How does an antibody grip a surface where acids and lysines crowd around a few hydrophobic side chains? Covering the greasy patches means taking water from nearby charges, which then need other partners. Such a site, formed mostly of strands, lies on the bacterial citrate lyase acyl carrier protein.

Target: MVGFIMIGIAGNEKSDDVLVKVQLDKVEGITIDIKSKIKKIFGRHMEIAVREALSELNVENAKVEVEDFGALDFVIKARIKTAVKRARGE

Starting antibody Fv: VH: EVQLVESGGGVVQPGRSLRLSCAASGFIFSIYYMHWVRQAPGRGLEWVAVIRFGGNRKHYVDSVKGRFTISRDNSKNTLYLQMNSLRAEDTAVYFCASSEFLFSGYLDYWGQGTLVTVSS VL: DIQMTQSPSSLSASVGDRVTITCRASQSISNYLNWYQQKPGKAPNLLIFAASKLQSGVPSRFSGSGSGTEFTLTISSLQPEDFAAYYCLQNYGYKHTFGQGTRLEIK

Predicted structure:
């Protein structure tokens, strides 16, 4: 029997947006990987935005891949929340 | 069980075309990055191409740009490689491979490969 | 493009030996580096991901280290089944690059 995989994808590669992929099952703790042209300067702020979005939805275990195309923190949070809801089948 | 099965290899003359297929089963194909990796006889591995799960972003090794096209049909769980203007240096076993994540992942599922021989 | 330089290209060793294989990247790739083992006629198998994380089911004699531009795969005590080819793969972005490989042969 194939197990159920809880994965959600949100966003796109357009300017000022972000593409996110979140896996909720078969993971321990929170792992966040961010690729951004501005990661050296704003990487910590982007990671905080991701962690805040996960916390607001009571996510304690997730693997998150973020590809940034110039998104502001609120866009990042919105896309993460959408991806989590999609991973949960909501 | 996860399976990736390549087909479409064969012997062709330089300048001709071939289309490779990779049939996938046992996982949710539509959310995976799919890759082609090749290995010339007695040589090392060479990454060839990747396509994003939606099919809208593709990247290639420079030596095949303009000649090879990666594509996918998520409704058929199938990955393709259209190889045009084939050259002797394209002779290799071609593997399809999948990755759930791009830079935070790895190539986790692999096929057994299909041999392409480009020979006069 | 990111080039990966792998050394040595071949290595002869005896069962029980400690062996070390190195990959250098032409630019920083953080920890976006994986190690694969390939036996003749087979597809590669993942050993190490994210530079140092051991894949499930891989024996603990395998370990990986490094970040940035220099990475090392170590086999602490070589076993008969470890005679194979080894490749590093950088996955820093969409384009991936393998090292040229290391053939590990029995002495």
């Amino acid at each position: 029997m194939v197990g159920f995989i809880m994965i959600g994808i949100a966003g796109n590669e357009k300017s000022d947006d972000v593409l996110v992929k979140v896996q909720l099952d078969k993971v321990e703790g929170i792992t966040i990987d961010i690729k951004s042209k501005i990661k050296k300067i704003f990487g910590r702020h982007m990671e905080i935005a991701v962690r805040e979005a996960l916390s607001e939805l009571n996510v304690e275990n997730a693997k998150v891949e973020v590809e940034d195309f110039g998104a502001l923190d609120f866009v990042i949070k919105a896309r993460i929340k959408t991806a989590v809801k999609r991973a949960r089948g909501e | 069980e996860v399976q990736l099965v390549e087909s479409g290899g064969g012997v062709v003359q330089p300048g001709r075309s071939l289309r490779l297929s990779c049939a996938a089963s046992g996982f949710i194909f539509s959310i995976y990055y799919m890759h082609w990796v090749r290995q010339a006889p007695g040589r090392g591995l060479e990454w060839v191409a990747v396509i994003r799960f939606g099919g809208n972003r593709k990247h290639y090794v420079d030596s095949v740009k303009g000649r090879f096209t990666i594509s996918r049909d998520n409704s058929k769980n199938t990955l393709y490689l259209q190889m045009n203007s084939l050259r002797a240096e394209d002779t290799a076993v071609y593997f399809c491979a999948s990755s759930e994540f791009l830079f935070s992942g790895y190539l986790d599922y692999w096929g057994q490969g299909t041999l392409v021989t480009v020979s006069s | 493009d990111i080039q990966m330089t792998q050394s040595p290209s071949s290595l002869s060793a005896s069962v029980g030996d400690r062996v070390t294989i190195t990959c250098r990247a032409s630019q920083s790739i953080s920890n976006y580096l994986n190690w694969y083992q390939q036996k003749p006629g087979k597809a590669p198998n993942l050993l190490i991901f994210a530079a140092s994380k051991l894949q499930s089911g891989v024996p603990s004699r395998f370990s990986g280290s490094g970040s940035g531009t220099e990475f090392t795969l170590t086999i602490s005590s070589l076993q008969p089944e470890d005679f194979a080819a080894y490749y590093c793969l950088q996955n820093y972005g969409y384009k991936h690059t393998f090292g040229q490989g290391t053939r590990l042969e029995i002495k």

Numbering runs sequentially along each chain. Every structure and every effect on binding here is computed, not measured. Each variant is compared with the template, the best design so far, beginning with a starting antibody that has no reliable docking position.

What do heavy I31D and F101E do to the interaction? They are predicted to loosen it. Two hydrophobic side chains, in CDR-H1 and CDR-H3, become acids, but neither antibody docks reliably, so contacts offer no explanation.

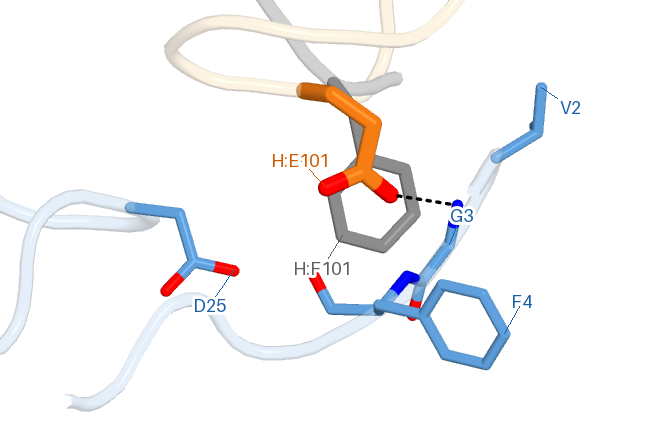
Heavy F101E near target Val2, Gly3, Phe4 and Asp25, with old side chains gray, new ones orange and target residues blue. These views use one predicted model apiece and draw its polar contacts as dashes; the text counts only contacts that most of the models share.

True or false: heavy R52K, G54Y and L102F would cost binding? True, predicted binding falls. Position 52 in CDR-H2 stays positive and two rings are added, yet no dependable pose emerges to interpret.

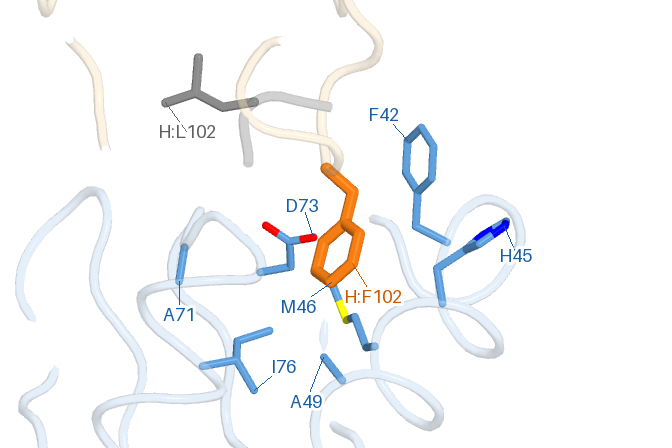
Heavy L102F near target Phe42, His45, Met46 and Ile76.

Would heavy I31D, F101E and L102Y leave binding unaffected? No, it is expected to drop. With tyrosine accompanying the two acids, the antibody's placement remains uncertain.

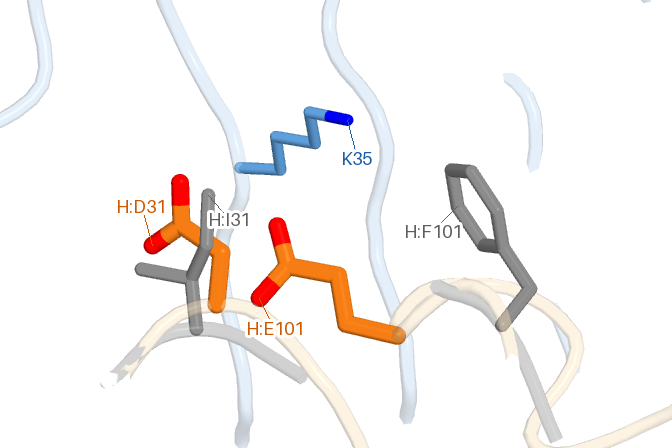
Heavy F101E and I31D with target Lys35.

True or false: heavy E100W and L107F would boost affinity? True, predicted affinity rises sharply, and this variant becomes the template. A credible pose appears, with heavy Trp100 against target Lys21, Gln23, Lys63, Val64 and Glu65, hydrogen-bonding to Gln23 and, through backbone, to Lys21. A broad ring plausibly suits those long side chains better than an acid does. Heavy Phe107 makes no lasting target contact, though it could help shape CDR-H3.

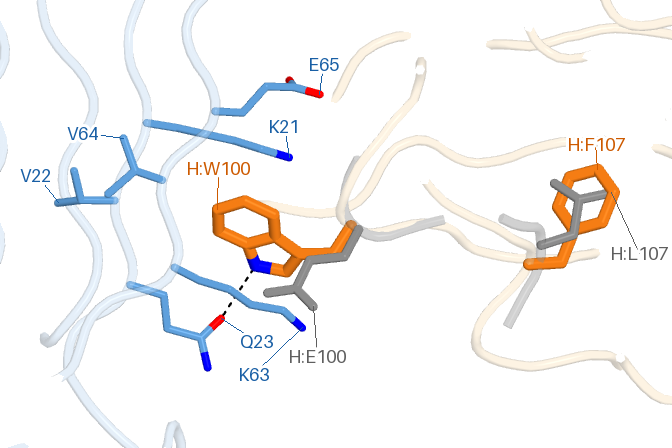
Heavy E100W and L107F with target Lys21, Gln23, Lys63 and Glu65.

Are heavy G54Y and L102F a gain in affinity? No, modelled affinity falls steeply. Tyr54 only grazes target Ile9 and Leu19, while Phe102 keeps leucine's backbone hydrogen bond to target Glu65. Heavy Arg57 gains a salt bridge to target Glu67, but heavy Ser104 loses its backbone bond to target Asp33, perhaps because the loop is disturbed.

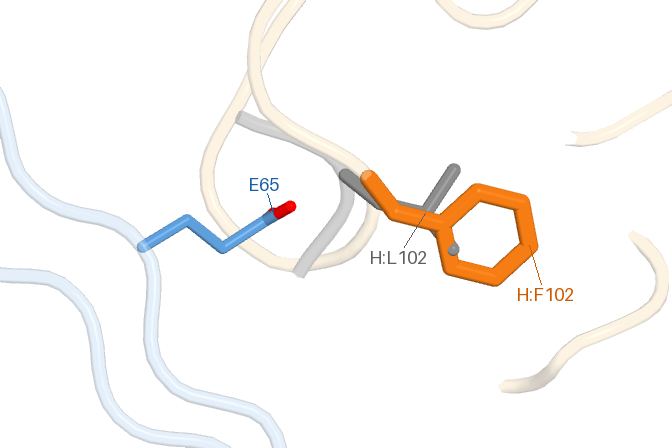
Heavy L102F beside target Glu65.

What do heavy R52N, R57G and L102T do to the interaction? They loosen it greatly in the prediction, leaving no reliable pose. In the template, Arg52 pairs with target Glu13 and Glu67 and rests on Leu19, Arg57 also pairs with Glu13, and Leu102 bonds to Glu65. Removing two positive charges opposite acids is a likely cause.

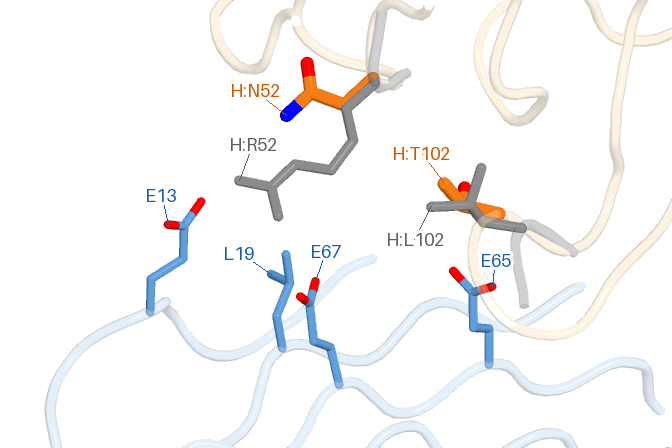
Heavy R52N and L102T with target Glu13, Leu19, Glu65 and Glu67.

True or false: heavy F53I, W100M and F103L would cost binding? True, the computed loss is large, and docking becomes uncertain. Phe53 had covered target Ile9 and Lys21, Phe103 had met Lys35 and Glu67, and Trp100 had spanned the strands. The replacements stay hydrophobic but lack flat faces; which change matters is unresolved.

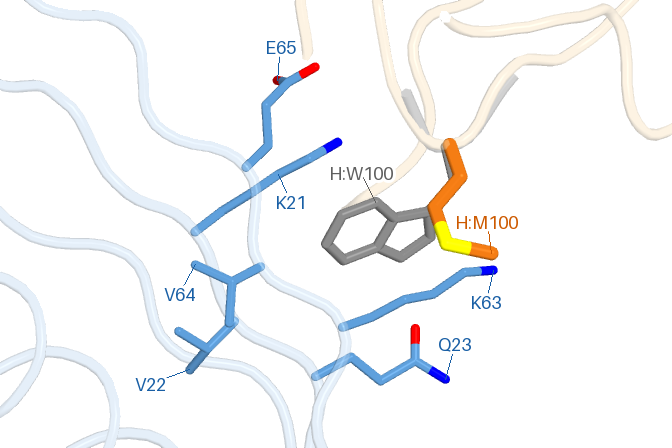
Heavy W100M with target Lys21, Gln23, Lys63 and Glu65.

Would heavy Y33L and F103L leave binding unaffected? No, predicted binding plunges and the pose dissolves. Tyr33 in CDR-H1 both lies against target Glu65 and hydrogen-bonds to it, a bond leucine's side chain cannot make. The loss of Phe103's ring may also contribute.

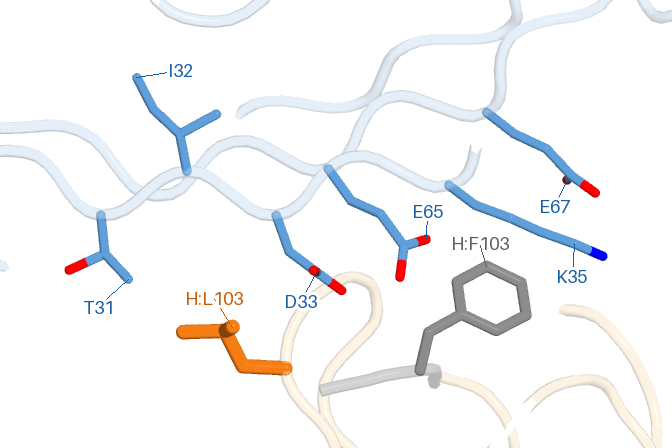
Heavy F103L near target Asp33, Lys35, Glu65 and Glu67.

True or false: heavy R52K, G54Y and F103G would boost affinity? True, predicted affinity goes up, and all three edits enter the template. Lys52 keeps both salt bridges, Tyr54 takes over packing on target Leu19, and heavy Asn56 gains a hydrogen bond to target Glu13. Gly103 merely brushes target Asp33, so a ring there is dispensable in this setting. The gain comes despite lost contacts with target Ile7, Ile9 and, from light Tyr94, Glu67. Tyr54 also appeared in losing variants, so credit belongs to the combination.

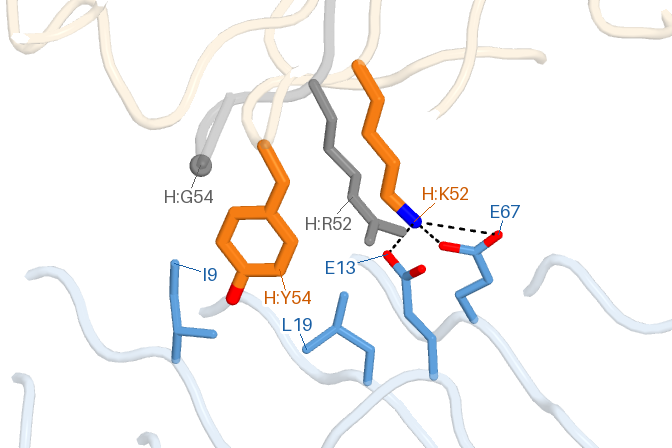
Heavy R52K and G54Y with target Ile9, Glu13, Leu19 and Glu67.

Do heavy K52L and W100E bring a gain in affinity? No, the modelled decline is severe, with no trustworthy pose. Leucine cannot pair with target Glu13 and Glu67 as lysine does, and glutamate replaces tryptophan's broad packing with a charge near target Glu65.

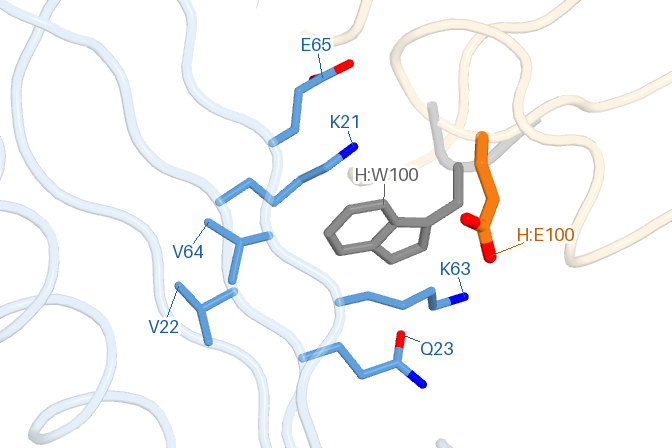
Heavy W100E with target Lys21, Gln23, Lys63 and Glu65.

What do heavy K52N and W100E do to the interaction? They are predicted to loosen it greatly, again without reliable docking. Asparagine is polar, but shorter than lysine and uncharged. Since both variants carry Glu100, neither reveals the cost at position 52 alone.

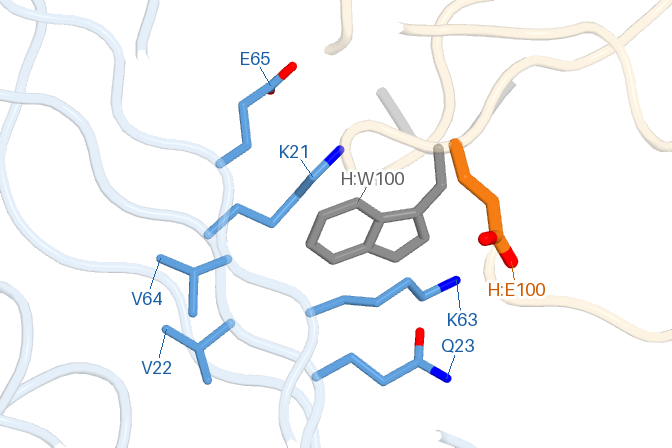
Heavy W100E facing target Lys21, Val22, Val64 and Glu65.

True or false: heavy I28R and N56H would cost binding? True, predicted binding slips. Arg28 trades isoleucine's packing on target Ile5 for a hydrogen bond to its backbone, while His56 gives up asparagine's bond to target Glu13. Heavy Trp100 also leaves target Glu65. Contacts gained with target Ile9, Lys35 and Glu67 apparently fail to compensate.

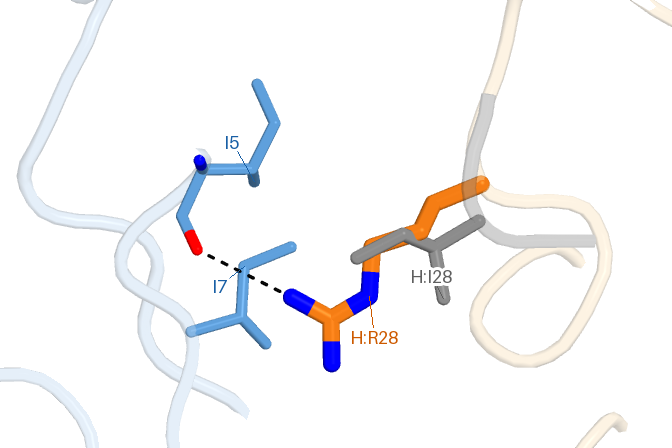
Heavy I28R beside target Ile5 and Ile7.

Would heavy Y33F and Y54I leave binding unaffected? No, it is expected to drop heavily, and the pose becomes uncertain. Phenylalanine lacks the hydroxyl that bonds to target Glu65, and isoleucine replaces the ring on target Leu19. Both variants lacking that hydroxyl fare badly, suggesting it matters, although each carries another edit.

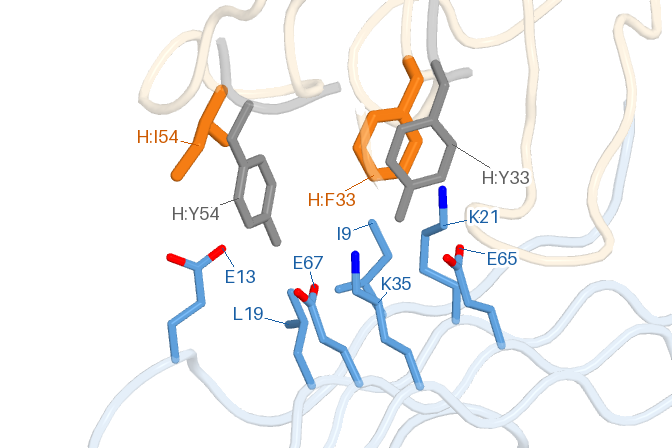
Heavy Y33F and Y54I with target Ile9, Glu13, Leu19 and Glu65.

True or false: heavy I31Q and L102P with light Y32F would boost affinity? False, computed affinity falls sharply and no convincing pose remains. Glutamine puts a polar group where isoleucine met target Ile7. Proline may distort the backbone that bonds to target Glu65, and light Phe32 cannot keep tyrosine's hydrogen bond to target Lys39. Any of these could contribute.

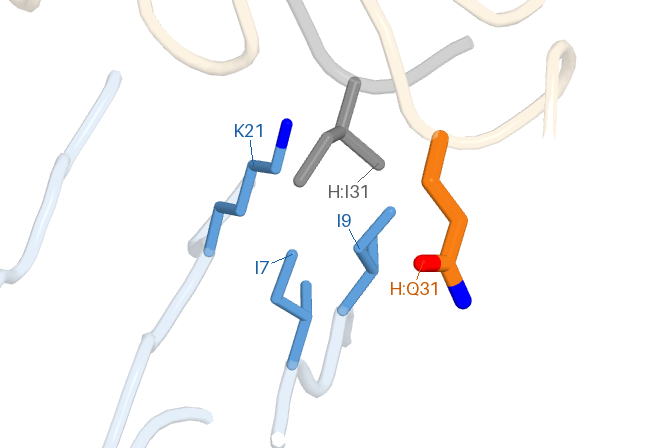
Heavy I31Q with target Ile7, Ile9 and Lys21.

Are heavy Y32S and light Y32R a gain in affinity? Yes, predicted affinity improves, and both join the template. Light Arg32 in CDR-L1 exchanges the bond to target Lys39 for a salt bridge with Asp33, while heavy position 32 has no steady contact either way. The pose shifts: heavy Ile31 and Phe53 reach target Ile9, heavy Ile28 leaves Ile5, and heavy Trp100 stops packing on Lys21 and Val22. The new charge pair and the reseating may both help.

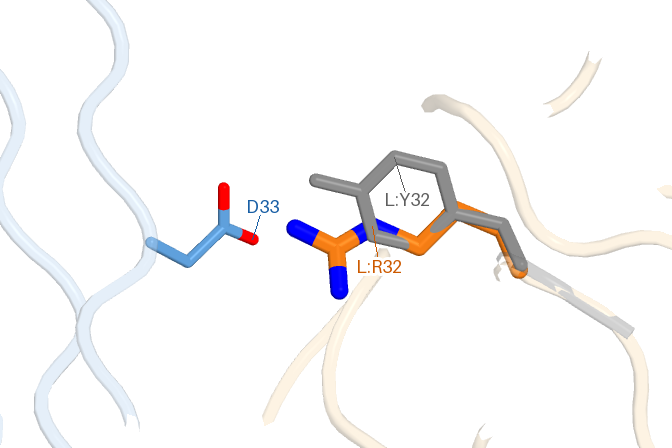
Light Y32R beside target Asp33.

What do heavy Y106W and Y109H do to the interaction? They loosen it greatly in the model. Trp106 presses on target Lys63, which tyrosine only skimmed, but heavy Ser104 loses its backbone bond to that lysine. His109 gives up a faint touch on target Ile5. The larger ring may displace CDR-H3.

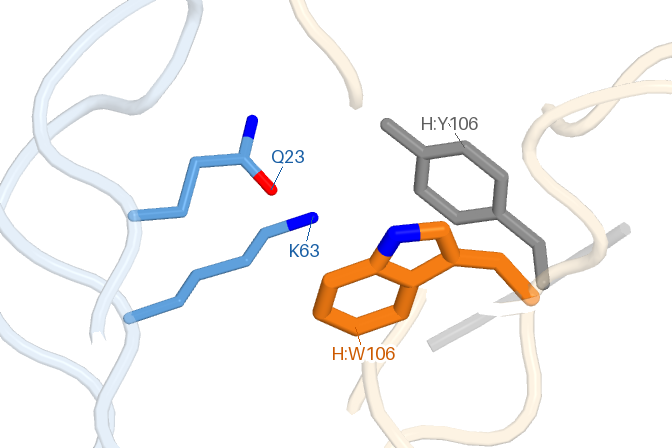
Heavy Y106W with target Gln23 and Lys63.

The best design, predicted to bind far better than the start, carries heavy Y32S, R52K, G54Y, E100W, F103G and L107F, plus light Y32R: VH: EVQLVESGGGVVQPGRSLRLSCAASGFIFSISYMHWVRQAPGRGLEWVAVIKFYGNRKHYVDSVKGRFTISRDNSKNTLYLQMNSLRAEDTAVYFCASSWFLGSGYFDYWGQGTLVTVSS VL: DIQMTQSPSSLSASVGDRVTITCRASQSISNRLNWYQQKPGKAPNLLIFAASKLQSGVPSRFSGSGSGTEFTLTISSLQPEDFAAYYCLQNYGYKHTFGQGTRLEIK

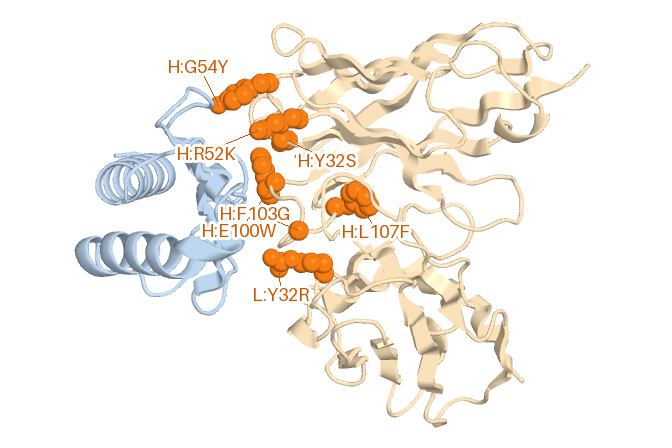
The final complex, target pale blue and antibody pale orange, with changed side chains as orange spheres.

So what does this target want? The predictions favor positive side chains opposite its acids: heavy Lys52 at Glu13 and Glu67, and light Arg32 at Asp33. Hydrogen bonds complete the pairing, from heavy Tyr33 to Glu65 and heavy Asn56 to Glu13.

They also favor hydrophobic, mostly aromatic, cover. In the final pose, heavy Trp100 lies on target Ile5 and Ile7, heavy Ile31, Phe53 and Tyr54 share Ile9 and Leu19, and heavy Phe101 spans Lys21, Gln23, Lys63 and Glu65. Backbone hydrogen bonds tie heavy Ile31 and Trp100 to target Lys21, heavy Leu102 to Glu65, and heavy Ser104 to Lys63.

Although no edit is tested alone, the predictions argue against neutralizing heavy position 52, dropping the hydroxyl at 33, replacing the tryptophan at 100, or adding bulk at 102 or 106 that may unsettle the loop's backbone bonds.